A leucine sits in the middle of the target site, on a β-strand where it offers a binder both a hydrophobic side chain and backbone hydrogen bonds. It belongs to the ribosomal protein L7Ae-like RNA K-turn-binding protein from Oceanotoga, here paired with an 80-residue minibinder.

Target sequence: MNEDKILTLIGFSSRANKFAFGKEGLRSYISKPRKHKLVVIASDASKNTLKDLMNKCSHYGIKYVLLESKNKLDLAKAVGKIEVSAVGIEDESIIKGIIDLVNGGDN

Starting binder: QALAILYARVRRLLELFGVDADEFFRRHRRFFELLRRKRVSVTFLGANGNAVFIFRTADGTIRLPLREDDESSEAYRRLQ

That leucine is Leu66. In the starting model, the binder's first strand paired with the target's strand, Phe44 bonding to Leu66 and Gly46 to Tyr64. The binder's first helix lay across target Lys47, Leu50, Met54, Leu66 and Glu68, while its sheet covered target Val102. All structures and outcomes here were computed, not measured, with each effect resting on how a structure prediction rated the interface.

## Mutant 1: Two strands of the sheet

Phe44Gln/Ile54Val/Arg56Gln made the modelled interaction far weaker than the starting design's. Binder Phe44 had rested against target Met54 and Tyr64, while Ile54 and Arg56, on the second strand, met target Val102 and Gly104. The mutant could not be placed reliably. Trading an aromatic ring for a polar amide is a plausible cause, though the other edits may have contributed.

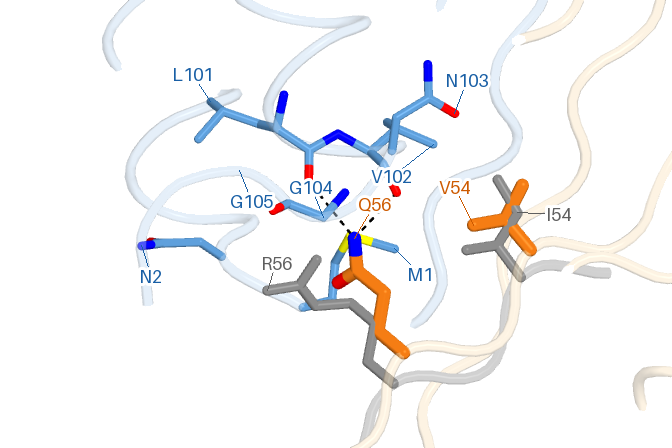
Arg56Gln and Ile54Val near target Met1, Val102 and Gly104, with old side chains in gray, new ones in orange and target residues in blue. These views use one predicted model apiece and draw its polar contacts as dashes; the text follows the consensus of the predictions, so the two can differ.

## Mutant 2: Three aliphatic side chains

Leu16Gly/Val42Glu/Leu45Gln came out far behind in the prediction, with no dependable placement on the target. Binder Leu16 had reached from the helix to target Lys47 and Leu50. On the first strand, Leu45 had covered target Val102, and the backbone of Val42 had bonded to Glu68. Each edit removed hydrophobic surface, and the new glutamate may also have repelled Glu68.

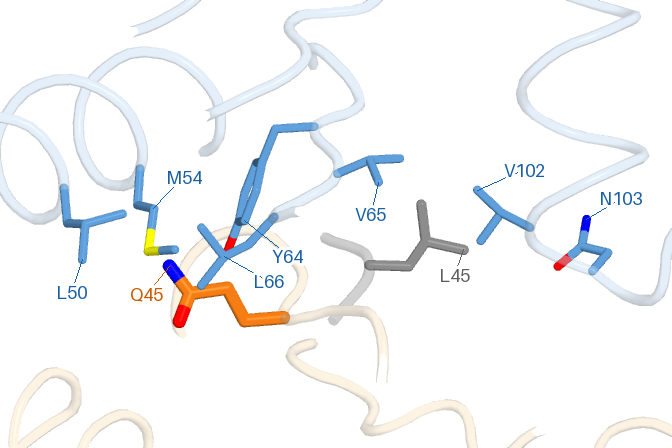
Leu45Gln, laid onto the earlier design's pose, near target Tyr64, Val65 and Val102.

## Mutant 3: Positions 43 and 63

Thr43Ile/Arg63Lys left the prediction about level and was not kept. On the binder's first strand, isoleucine leaned on target Val102 as threonine had. On the third strand, lysine made a hydrogen bond to target Asn103, which arginine had only grazed. The added bond brought no clear overall gain.

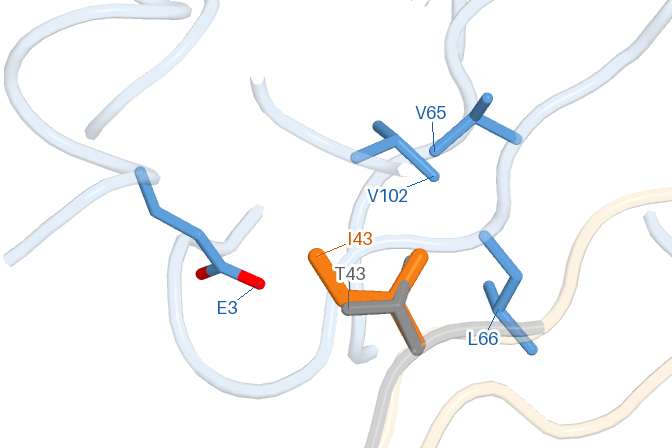
Thr43Ile beside target Val65, Leu66 and Val102.

## Mutant 4: Exchanging hydrophobic residues

Leu13Val/Leu16Met/Val40Leu underperformed in silico. The shorter valine at helix position 13 hardly reached target Leu66, whereas Met16 preserved the contacts with target Lys47 and Leu50. Loop position 40 lost its faint touch on target Glu68. Elsewhere, binder Leu45 came off Val102, although Arg12 and Asn48 found new partners. Poorer coverage of Leu66 may explain part of the decline, since hydrophobic side chains still need the right reach.

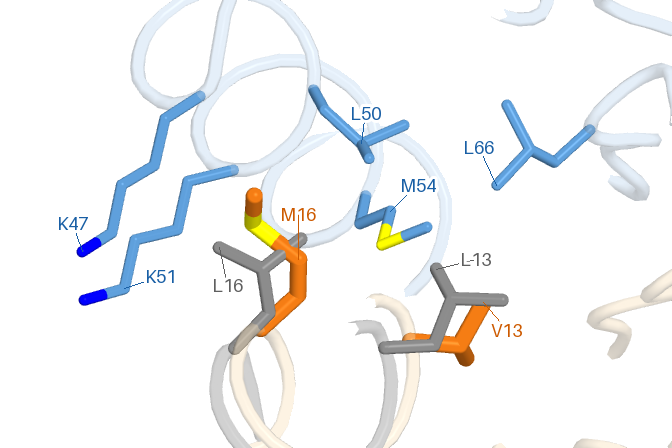
Leu16Met and Leu13Val facing target Lys47, Leu50, Met54 and Leu66.

## Mutant 5: Glutamine at 45

On its own, Leu45Gln was disfavored by the calculation. The leucine had sat against target Val102, but glutamine only skimmed that residue and its surroundings, and binder Ile54 lost its hold on Val102 too. This patch appears to prefer a nonpolar partner. The drop was smaller than in mutant 2, suggesting that the accompanying edits there had added a cost.

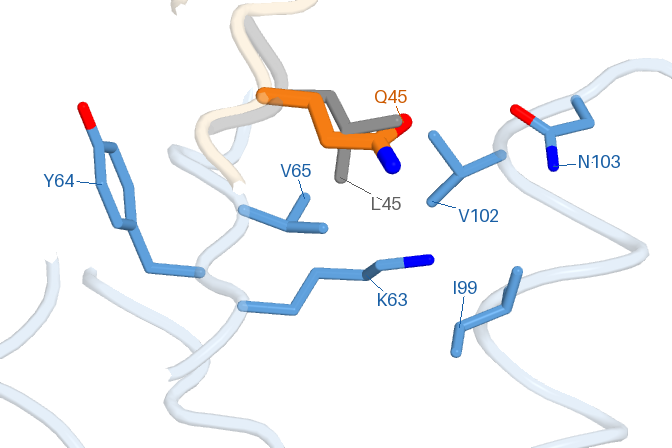
Leu45Gln among target Val65, Ile99, Val102 and Asn103.

## Mutant 6: A loop lysine

Lys38Arg made no appreciable difference to the prediction, so the starting design stayed. Neither side chain had a lasting contact with the target from this binder loop, and the swap preserved the positive charge.

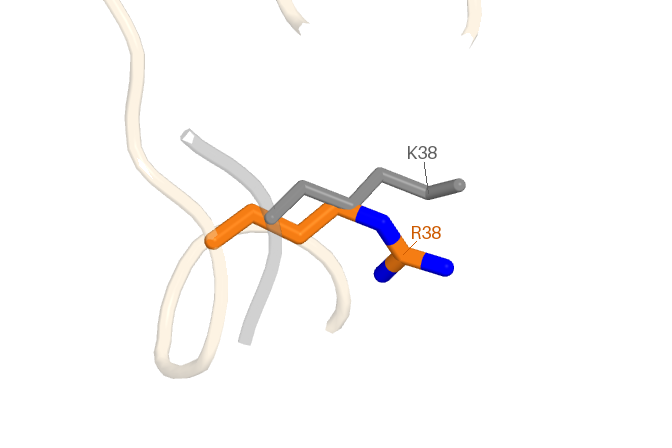
Lys38Arg, with no target residue near enough to draw.

## Mutant 7: The helix and first strand

With Phe17His/Ser41Phe/Ala47Leu, the modelled interaction became much weaker. Binder Phe17 had lain against target Met54, Ser41 had brushed Glu68, and Ala47 had met Lys63. Histidine is a more polar partner for methionine, and the other edits added bulk at both ends of the pairing strand. No trustworthy complex emerged to distinguish these possible causes.

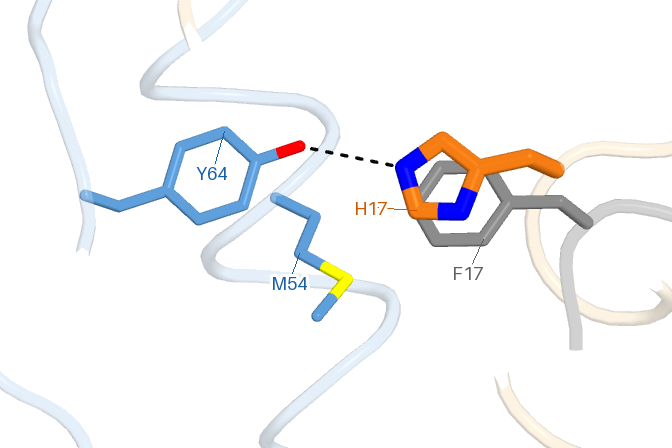
Phe17His next to target Met54 and Tyr64.

## Mutant 8: Arginine at 5

Ile5Arg performed about as well as the starting design in silico and was set aside. In this background, neither isoleucine nor the longer, charged arginine engaged the target consistently from this early position in the binder's first helix.

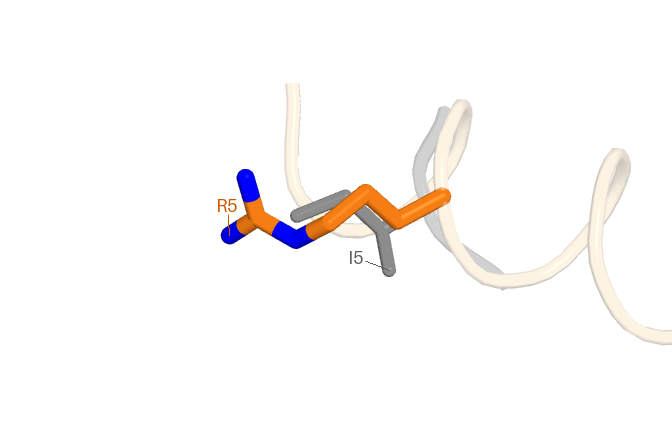
Ile5Arg, with no target residue within drawing range.

## Mutant 9: Where the first strand ends

Ala47Glu/Asn48Pro came out ahead in the prediction and became the best design so far. Binder Asn48 had made no stable contact, but proline settled against target Gly61 and Lys63. Glu47 touched Lys63 more lightly than alanine had, despite its complementary charge. Proline may have helped by adding packing and stiffening the loop, but neither edit was tested alone.

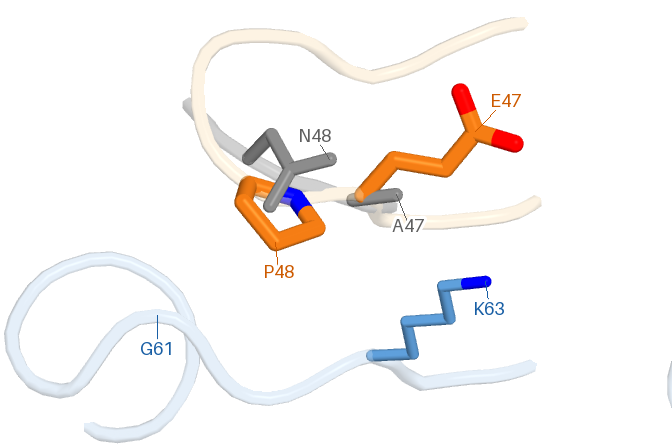
Asn48Pro and Ala47Glu beside target Gly61 and Lys63.

## Mutant 10: Glutamine at 13

Leu13Gln, added to that new design, weakened the modelled interaction. Glutamine still reached target Leu66, and binder Arg12 gained a bond to the backbone of target Ala45. However, binder Phe44 lost contact with Met54, as did Pro48 with Lys63. Together with the earlier valine, this suggests that position 13 needs both leucine's length and its nonpolar character.

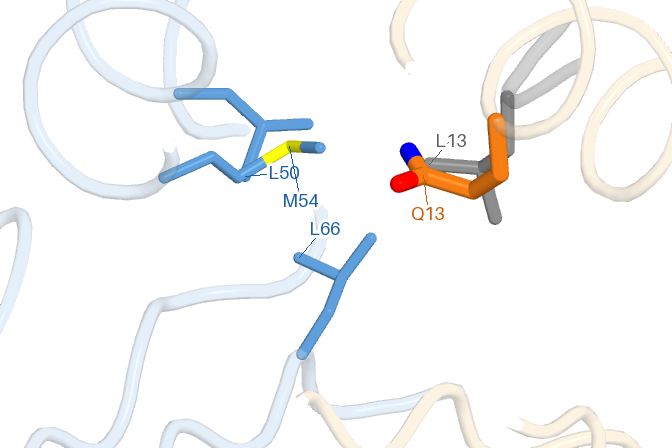
Leu13Gln near target Leu50, Met54 and Leu66.

## Mutant 11: A ring at 9

The calculation favored Arg9Phe, which was carried forward with Glu47 and Pro48. The helix arginine had bonded to the backbone of target Leu67 and rested on Glu68. Phenylalanine gave up that bond and spread across Leu66, Leu67 and Glu68, suggesting that a broad nonpolar face suits this stretch.

Other contacts shifted too. Binder Arg12 bonded to the backbone of target Ser43, Val42 packed against Glu68, and Thr43 reached Val65, while Leu45 and Pro48 slipped off Val102 and Lys63, respectively.

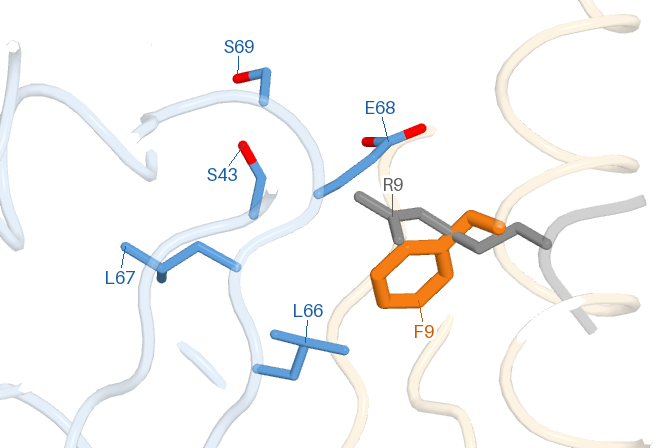
Arg9Phe alongside target Leu66, Leu67 and Glu68.

## Mutant 12: Positions 5 and 63

Ile5Phe/Arg63Asn fell behind the best design so far in the prediction. Binder Ile5 had by now come within grazing distance of target Glu68, and Arg63 was hydrogen bonded to target Asn103. Neither replacement held a contact, and binder Phe9 lost Leu67. Asparagine was probably too short to span the gap, although the new ring may also have disturbed Phe9, one helical turn away.

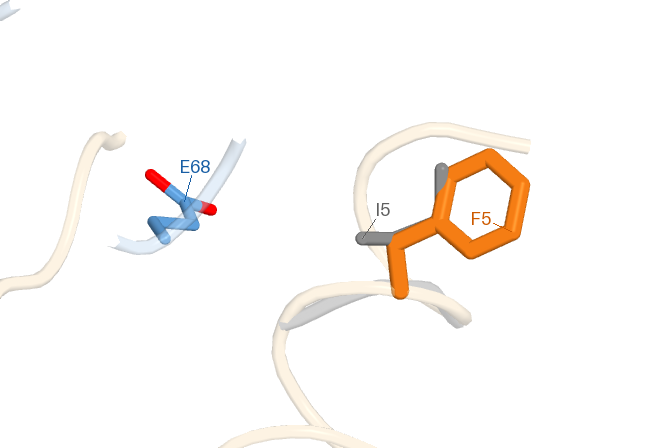
Ile5Phe near target Glu68.

## Mutant 13: A loop alanine

The calculation was essentially indifferent to Ala58Gly, and the edit was dropped. This binder loop position had no regular target partner with or without its methyl group.

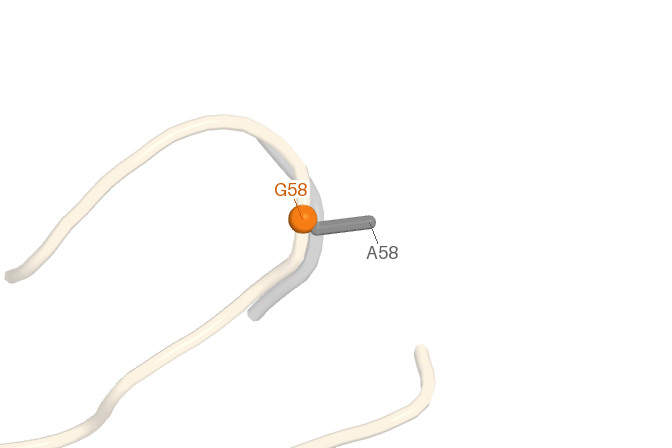
Ala58Gly, with no target residue close enough to appear.

## Mutant 14: Two isoleucines

Ile5Gly/Ile54Leu roughly tied with the best design so far in silico and was not adopted. Glycine removed only a marginal contact with target Glu68. On the binder's second strand, leucine covered target Val102 and Asn103 as isoleucine had, so position 54 seems to tolerate a hydrophobic residue of similar size.

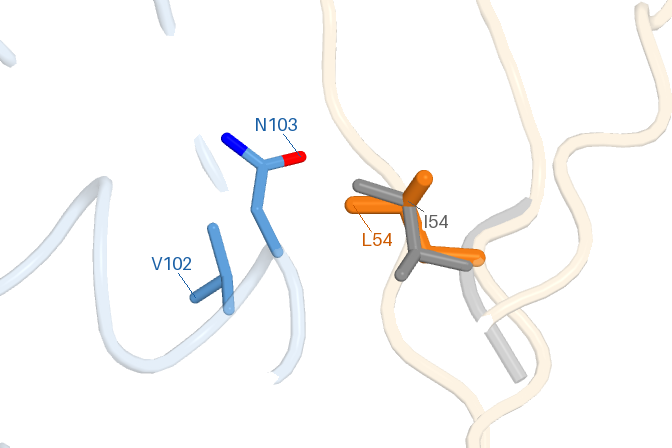
Ile54Leu against target Val102 and Asn103.

## Mutant 15: Positions 16, 42 and 63

Leu16Gln/Val42Ile/Arg63Lys was disfavored by the calculation. Binder Leu16 had spanned Lys47, Leu50, Lys51 and Met54 on the target helix, and glutamine lost the lysines, whose long hydrocarbon stems can suit a leucine. Ile42 still touched target Glu68 but lacked the backbone hydrogen bond, and Lys63 scarcely reached target Asn103. Binder Glu47 also stopped packing against the target's own Lys63. With losses at every edited position, none could be singled out.

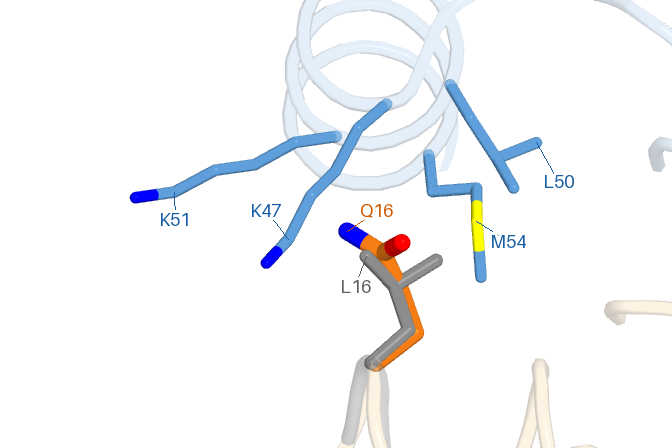
Leu16Gln facing target Lys47, Leu50, Lys51 and Met54.

## Mutant 16: Positions 5, 6 and 43

Ile5Arg/Leu6Ala/Thr43Ile strengthened the modelled interaction, and all three edits were kept. Binder Arg5 formed a salt bridge with target Glu68, while Ala6 gave up leucine's glancing contact there. Ile43 retained target Val65 and Val102 and added Leu67. Elsewhere, binder Ser41 met Met1, Leu45 returned to Val102, and Arg56 moved its hydrogen bond from the backbone of Val102 to that of Gly104. Binder Val42 lost its backbone bond to Glu68.

Both Ile5Arg and Thr43Ile had appeared earlier in mutants that brought no gain. Perhaps replacing Arg9 or trimming Leu6 opened Glu68 to a new arginine, but the individual contributions were not separated.

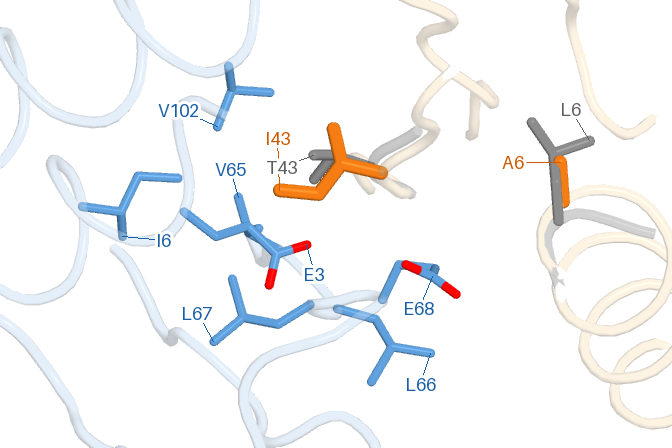
Thr43Ile and Leu6Ala with target Val65, Leu67, Glu68 and Val102.

## Mutant 17: Positions 12, 45 and 48

Arg12Ile/Leu45Ile/Pro48Thr underperformed by a wide margin in silico. Binder Arg12 had bonded to the backbone of target Ser43 and Ala45, which isoleucine's side chain cannot do. Ile45 kept target Val102 and added Val65, while Thr48 traded proline's contact with Gly61 for packing and a hydrogen bond at target Ser58. Binder Leu13 replaced Leu16 on Met54, Ser41 left Met1, and Arg56 lost its bond to Gly104. Losing the Arg12 bonds or proline's rigidity could each have mattered.

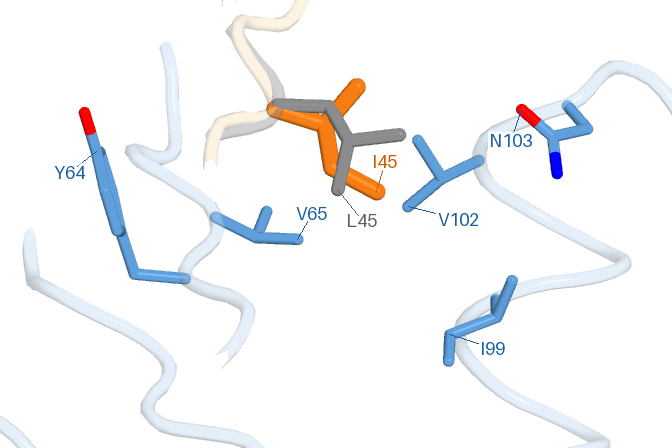
Leu45Ile among target Val65, Ile99 and Val102.

## What this target wants

The best design overall was mutant 16, which carried Ile5Arg/Leu6Ala/Arg9Phe/Thr43Ile/Ala47Glu/Asn48Pro. It came out far ahead of the start in the prediction, with a confidently modelled interface.

Final binder: QALARAYAFVRRLLELFGVDADEFFRRHRRFFELLRRKRVSVIFLGEPGNAVFIFRTADGTIRLPLREDDESSEAYRRLQ

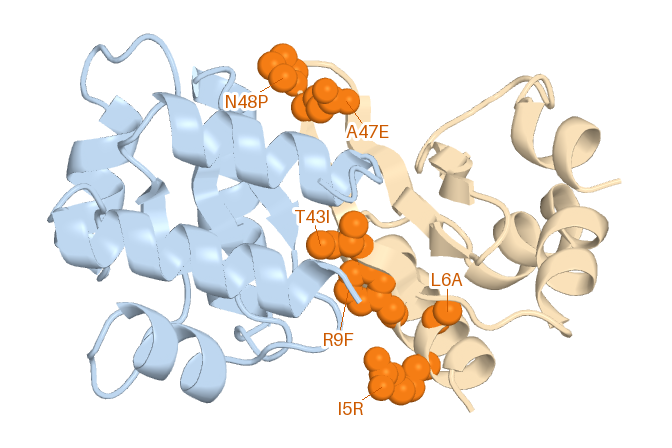
The whole final complex, with the target in pale blue, the binder in pale orange and side chains that differ from the start as orange spheres.

The predictions favor a binder that pairs its backbone with target Tyr64 and Leu66, through positions 46 and 44, and covers both sides of that strand with nonpolar side chains. On one side, binder Phe9 and Leu13 covered Leu66, while Leu16, Phe17 and Phe44 gathered around Met54. On the other, Ile43, Leu45 and Ile54 surrounded Val102. Single edits gave the clearest support for an aromatic ring at 9 and for leucine over glutamine at 13 and 45.

Around this core, the favored design placed binder Arg5 and Glu47 in salt bridges with target Glu68 and Lys63, and Pro48 against Gly61. Long hydrogen bond donors completed the rim, with Arg12 and Arg56 reaching the target backbone and Arg63 reaching Asn103. Evidence for these positions came mostly from combined edits and is less certain.

The predictions argue against making the core polar or shortening its leucines and, more tentatively, against replacing the rim arginines with residues that cannot keep their bonds. Conservative edits at loop positions 38 and 58, away from the target, offered no computed benefit.